# An antibody Fv against a vertebrate glutaredoxin-like protein

The starting design is an antibody Fv that sits across the helices and strands of a vertebrate glutaredoxin-like protein.

Target: TTFSPSDLKNFLIYTLTLFLSNFNICFNKPCPLCDEAKEVLEPYKKRFILQEVDITLPENSGWYDKYKYDIPVFHFNGKFLMKHRVDIQKFEDRLRKLELQSEGSQ

Starting design: VH: QVQLQESGPGLVKPSETLSLTCTVSGGLISPSYWSWIRQPPGKGLEWIGYISSSGIPNYNPSLKSRVTISVDTAKNQFSLNLNSVTAADTAVYYCARAETVTLSDDYEYHAMDVWGQGTPVTVSS VL: DIVMTQSPLSLPVTPGEPASMSCRSSQSLLDDDGYNELDWYLQKPGQSPQLLIYLASKRFSGVSDRFSGSGSGTNFTLKISRVEAEDVGVYYCMQTDLQPYTFGPGTKVDIK

Folding the sequences together gives this model.
């Protein structure tokens, strides 16, 4: 119980979780659809935090079983958003909805 | 079948930290969202927040400054810490699993399908 | 925050008869895909809540077909076609459209 409450106040309000696989023959390359997703989302990177979950890691075997045929899969603040390719309109709509709630709800 | 059990002290003094643990049995803690909910005496339910097995939490803003939810996948447990408690934090505390109840190939929805039995916590001098 | 209200707060029922209760939200619960993100829970006396209905109208696995949910947008209804003694408890609606997720105040169902 050494955690400071103030350290937790800085945790992410808007987290996009990307379930992906980093495994490939070259080892150093992320998946092509994951690269495409990051490029499309780059203009928005200051408005959300990207969390990557590599489903091929042993600690993520449950996610592998769930998503191995569907990657990349996107959750936004713990809630499913989309899969495969980024639907930028859907992403923008969800992000804007969250931002407006934060500004108007106190 | 997955089962959840809350544990922790039932009595906490004001200004101290409430610490609870939810132990998961009958399955592994990944790949779901693991939630805490509370119910003050004679009142309704309040969502506290949840955490994924990957360690990113989401908290009710009303509690965000005081709450920490954490996960320990090795012990198959997740935990709640609530700092600086007052009498208003007296409640029965529940842990719950939010699991997929998906409707179609392109839509996924999570609902709290398994709940713990609840553990009463009193904040008193 | 989305405010959830329920009516009636107390619902005395007679076994064998139908029962109906409502839940309203302060704003639409339709998500980006056109689904109403509203769940119903039953808390029987001395027990933890249990999921009955998700997405406004879908019965959770194992839930009796005597329970049905309907509604859209801001107005939702839970119906019990024929009340049984084990249906006694408090029924909560909960929205998951926007965080923080919020519950209604509950409808307490008692045998009369």

All structures and binding effects here come from computation, not measurement. H: and L: mark the antibody's heavy and light chains, each numbered sequentially; unprefixed residues belong to the target.

The first two heavy-chain loops cover Trp63, His75 and Gln51, while CDR-H3 reaches Lys66 through H:Glu108. Light-chain carboxylates pair with Lys79, Lys90, Arg94 and Lys97.

## The heavy-chain loops and the basic patch

Mutant 1 has leucine in place of H:Pro31, phenylalanine in place of H:Ile56 and asparagine in place of H:His110. It is predicted to far outperform the start and becomes the working design. The leucine still covers Gly62 and Trp63, and the phenylalanine Gln51, while the asparagine gains a hydrogen bond to the Gly78 backbone. H:Ser30 now bonds to the Gly62 and Trp63 backbone, perhaps because removing proline frees CDR-H1, though no edit can be credited alone.

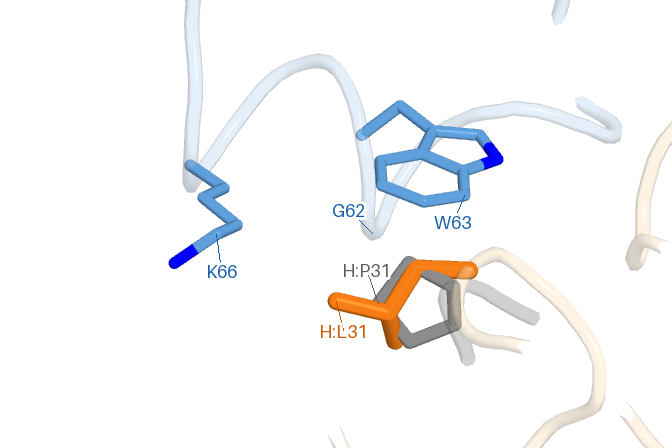
Leucine in place of H:Pro31 beside Gly62, Trp63 and Lys66, with the old side chain gray, the new one orange and the target blue. Here and below, any dashes link polar atoms that lie close in one sampled model; only those that persist from model to model count as bonds in the text.

Relative to the working design, serine in place of H:Pro57, glutamate in place of H:Asp105 and leucine in place of L:Glu37 make the predicted interaction much weaker. H:57 makes no steady contact either way. The likelier costs are the lost backbone hydrogen bond from H:105 to Lys83 and the lost salt bridge from L:37 to Lys79.

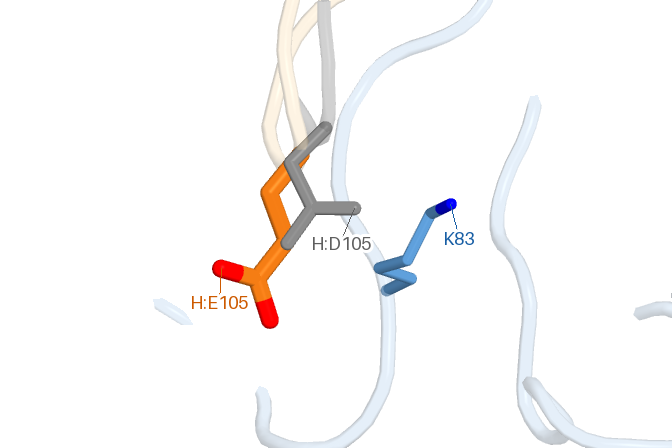
Glutamate in place of H:Asp105, near Lys83.

The form with threonine in place of H:Ser53, valine in place of H:Asp106 and glutamate in place of L:Leu98 performs far worse in the prediction. It finds no reliable placement, so its contacts cannot be read. Previously, H:Ser53 hydrogen-bonded to Trp63, H:Asp106 was peripheral, and L:Leu98 lay against Lys97 and Gln101.

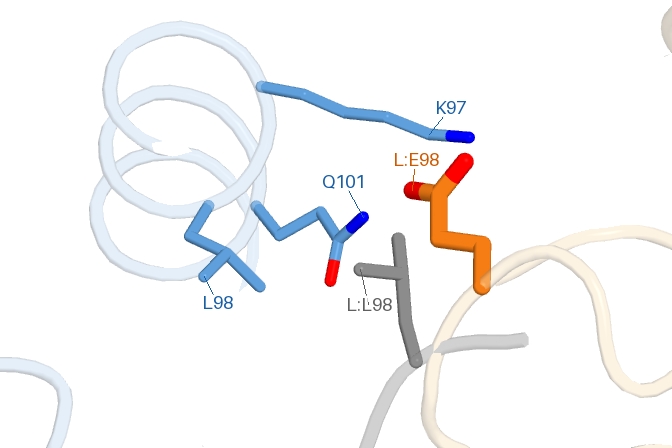
Glutamate in place of L:Leu98, with the target's Lys97, Leu98 and Gln101.

Serine in place of H:Tyr33, tyrosine in place of H:Phe56 and valine in place of H:Glu108 are expected to weaken the complex. The Fv docks differently, putting these residues against Gln89, Pro43/Tyr44 and Asp93, respectively. Losing the ring over Trp63 and His75 along with the Lys66 salt bridge plausibly unseats it.

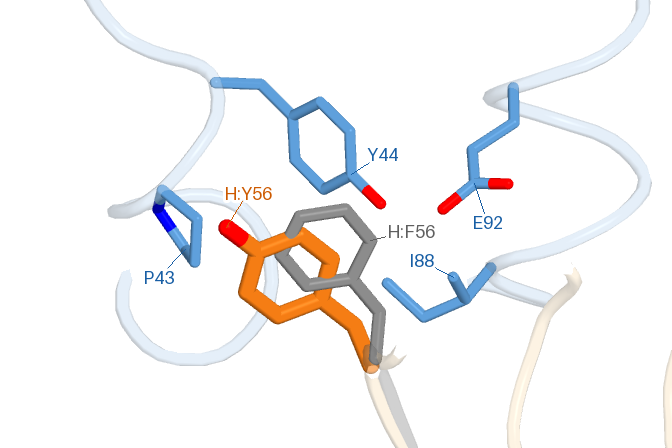
Tyrosine in place of H:Phe56 near Pro43, Tyr44, Ile88 and Glu92, with the old binder laid onto the new pose.

If the binder acquires phenylalanine in place of H:Glu108 and tyrosine in place of both L:Asp33 and L:Leu98, the modelled complex is far less stable. No trustworthy pose emerges. Aromatic rings cannot reproduce the salt bridges from H:Glu108 to Lys66 and L:Asp33 to Lys90, which may be why.

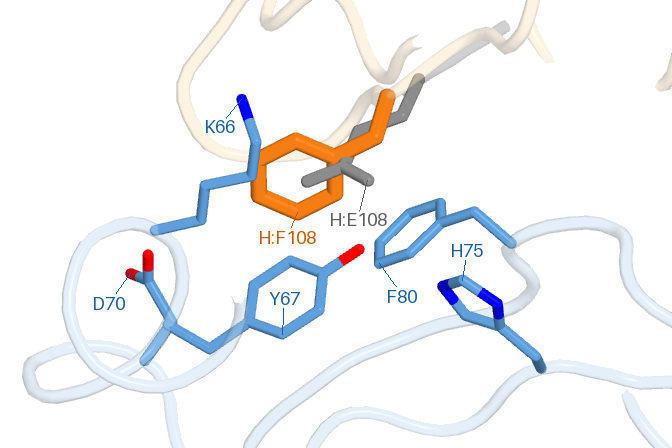
Phenylalanine in place of H:Glu108, among Lys66, Tyr67, His75 and Phe80.

With arginine in place of H:Ser30, valine in place of H:Asn58 and serine in place of L:Leu98, the predicted effect on affinity is strongly detrimental. The arginine gives up the backbone bonds to Gly62 and Trp63, and H:58 only grazes Asn77, as before. The new serine bonds to Gln101 but leaves Lys97 uncovered.

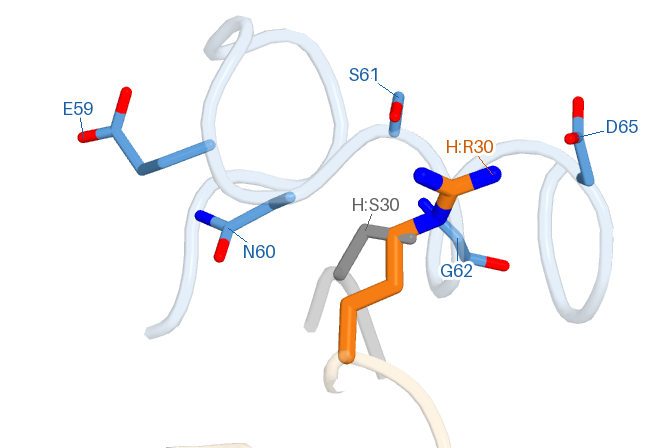
Arginine in place of H:Ser30, beside Glu59, Asn60, Ser61 and Gly62.

Mutant 7 combines glutamine in place of H:Tyr50, arginine in place of H:Ser53, isoleucine in place of L:Asp32 and tryptophan in place of L:Asp97. It is predicted to fall far short of the working design, and its placement is uncertain. The original side chains bonded to the Asn77 backbone, Trp63, Arg94 and Lys97, respectively, so several polar anchors are disturbed at once.

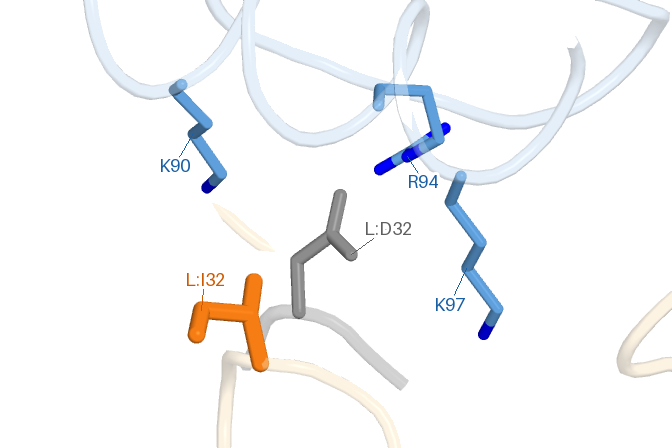
Isoleucine in place of L:Asp32 near Lys90, Arg94 and Lys97, with the mutant laid onto the earlier pose.

## CDR-H2 and its neighbours

Alanine in place of H:Tyr50, serine in place of H:Phe56 and glutamate in place of H:Asp106 make the predicted interaction weaker. Alanine loses the bond to the Asn77 backbone, serine hardly reaches Gln51, and H:106 stays marginal. Removing two rings probably leaves this face underfilled.

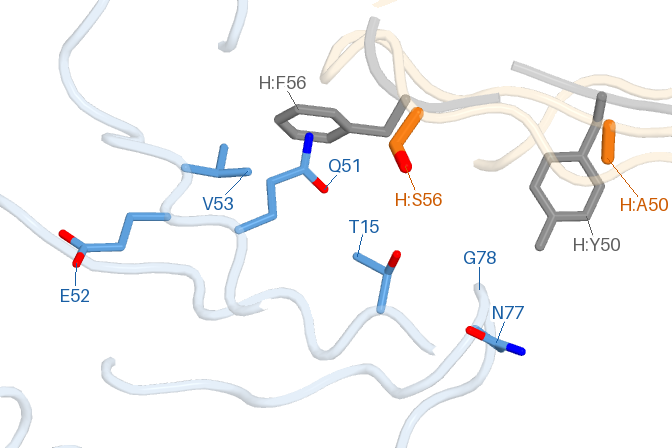
Serine in place of H:Phe56 and alanine in place of H:Tyr50, with Thr15, Gln51, Asn77 and Gly78.

The form with serine in place of H:Leu28, asparagine in place of H:Ser32, glutamate in place of H:Ser52 and isoleucine in place of H:Ala111 performs better in the prediction and becomes the working design. H:28 and H:111 remain out of contact, H:32 still skims Trp63, and the glutamate just reaches Val53, Asn60 and Trp63. These contacts explain little. The benefit may be indirect, since H:Ser30 gains a bond to Ser61 and H:Tyr50 settles against Gly78.

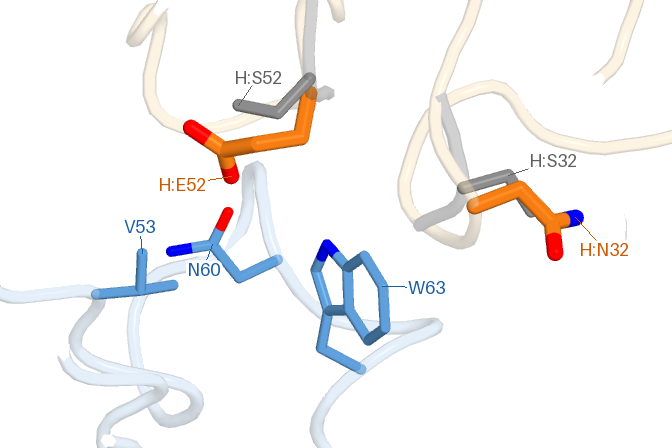
Glutamate in place of H:Ser52 and asparagine in place of H:Ser32, near Val53, Asn60 and Trp63.

Arginine in place of H:Asn32, threonine in place of H:Ser54 and isoleucine in place of L:Leu98 are expected to weaken the complex greatly. The arginine and isoleucine keep their predecessors' contacts. Threonine adds packing against Phe19 and Trp63 but loses the Asn60 hydrogen bond, and H:Ser30 loses part of its hold nearby, suggesting displaced loops.

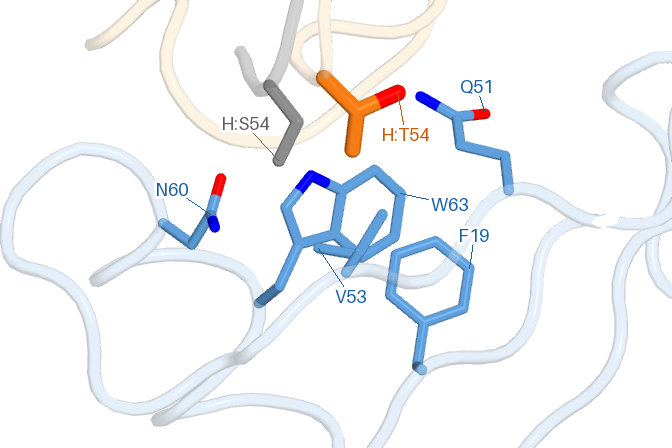
Threonine in place of H:Ser54, among Phe19, Val53, Asn60 and Trp63.

Given glutamine in place of H:Phe56, asparagine in place of H:Tyr107 and proline in place of L:Leu98, the modelled complex is much less stable. Glutamine surrenders the ring's packing along Gln51, Glu52 and Val53, and proline loses Lys97. The asparagine's closer contact with Phe80 apparently cannot compensate.

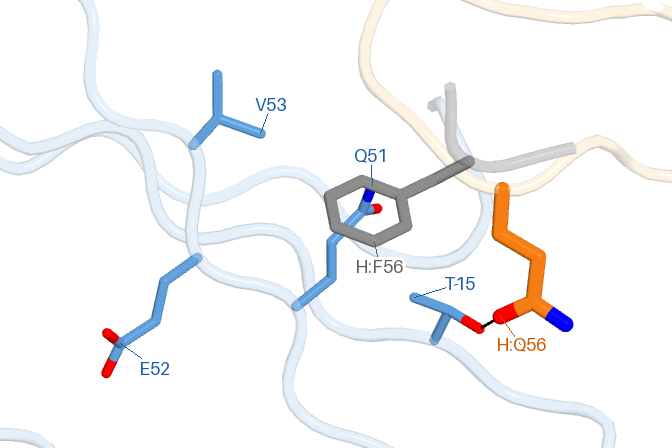
Glutamine in place of H:Phe56, beside Thr15, Gln51, Glu52 and Val53.

## CDR-L1 and the Trp63 surface

With serine in place of H:Pro57, asparagine in place of H:Glu99 and leucine in place of L:Asp32, the predicted effect on affinity is beneficial, and this becomes the working design. Neither new heavy-chain residue makes steady contact, though H:Glu52 now bonds to Trp63. Leucine trades the Arg94 salt bridge for packing against Asp93 and Arg94; a neutral side chain may suit a spot with both charges. The H:57 serine also appeared in mutant 2, so that loss probably came from its companions.

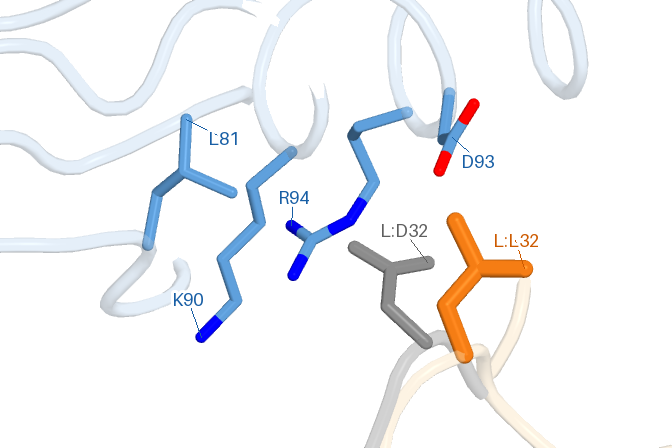
Leucine in place of L:Asp32, with Leu81, Lys90, Asp93 and Arg94.

Mutant 13 carries threonine in place of H:Ser30, tryptophan in place of H:Tyr33 and isoleucine in place of L:Leu32. It is predicted to underperform the working design. Threonine preserves the serine's hydrogen bonds, which points toward the other edits: tryptophan loses His75, and isoleucine shifts from Arg94 toward Lys90.

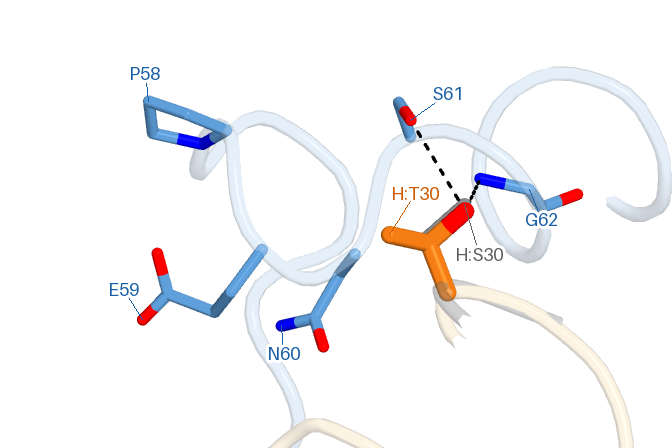
Threonine in place of H:Ser30, along Glu59, Asn60, Ser61 and Gly62.

Isoleucine in place of H:Leu31, serine in place of H:Asn32, glutamine in place of H:Tyr33 and threonine in place of H:Ser54 make the predicted interaction weaker. The first two change little. Glutamine bonds to the Gly78 backbone but abandons Trp63 and His75, threonine again loses Asn60, and H:Tyr50 lets go of Asn77 and Gly78.

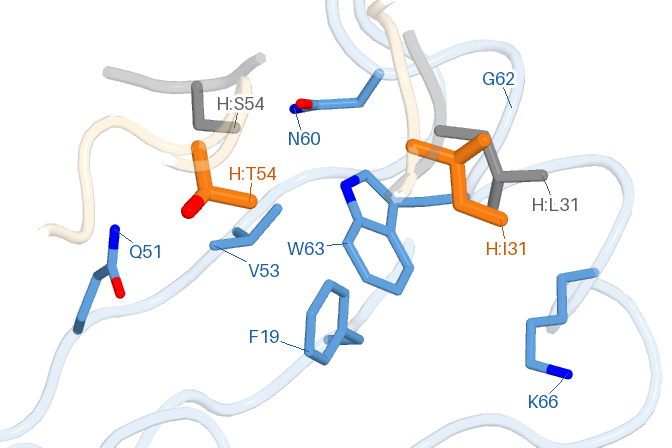
Threonine in place of H:Ser54 and isoleucine in place of H:Leu31, with Phe19, Asn60, Gly62, Trp63 and Lys66.

The form with tryptophan in place of H:Ser54, tyrosine in place of L:Gln27, glutamine in place of L:Asp33 and aspartate in place of L:Glu37 performs far worse in the prediction. L:27 stays clear of the target and L:37 keeps Lys79, but glutamine forfeits the Lys90 salt bridge. Tryptophan spreads over Thr17, Phe19 and Trp63, yet the Asn60 bond disappears, as do bonds from H:Tyr50 to Asn77 and H:Glu52 to Trp63. Its bulk may push CDR-H2 out of position.

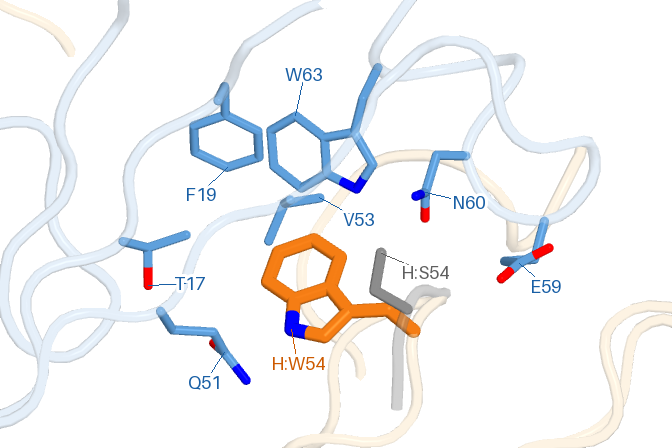
Tryptophan in place of H:Ser54, among Thr17, Phe19, Gln51, Val53, Asn60 and Trp63.

## What the target wants

The best design is mutant 12, which also carries the edits of mutants 1 and 9. Its interface is modelled confidently, and it is predicted to bind far better than the start.

Final design: VH: QVQLQESGPGLVKPSETLSLTCTVSGGSISLNYWSWIRQPPGKGLEWIGYIESSGFSNYNPSLKSRVTISVDTAKNQFSLNLNSVTAADTAVYYCARANTVTLSDDYEYNIMDVWGQGTPVTVSS VL: DIVMTQSPLSLPVTPGEPASMSCRSSQSLLDLDGYNELDWYLQKPGQSPQLLIYLASKRFSGVSDRFSGSGSGTNFTLKISRVEAEDVGVYYCMQTDLQPYTFGPGTKVDIK

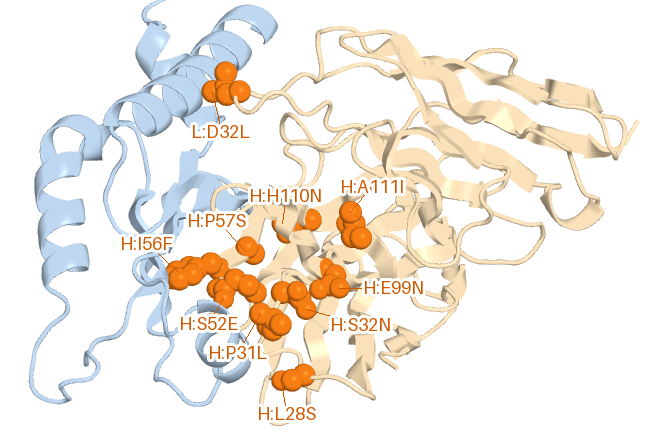
The final complex, with the target pale blue, the binder pale orange and side chains that differ from the start as orange spheres.

Because edits always came in groups, single-position preferences are inferences. Around Asn60 to Trp63, the predictions favor small hydroxyl side chains at H:30, H:53 and H:54, with leucine at H:31. They favor tyrosines at H:33 and H:50, facing His75, Asn77 and Gly78, asparagine at H:110 for the Gly78 backbone, and phenylalanine at H:56 along the Gln51 strand.

The lysines call for carboxylates: H:108 for Lys66, L:33 for Lys90, L:37 for Lys79 and L:97 for Lys97. Leucine suits L:32, against Asp93 and Arg94, and L:98, against Lys97 and Gln101; every mutant replacing L:Leu98 fares far worse.

The predictions argue against stripping those lysine partners, removing the aromatic rings, or enlarging H:53 and H:54, where added bulk never accompanies better predicted binding.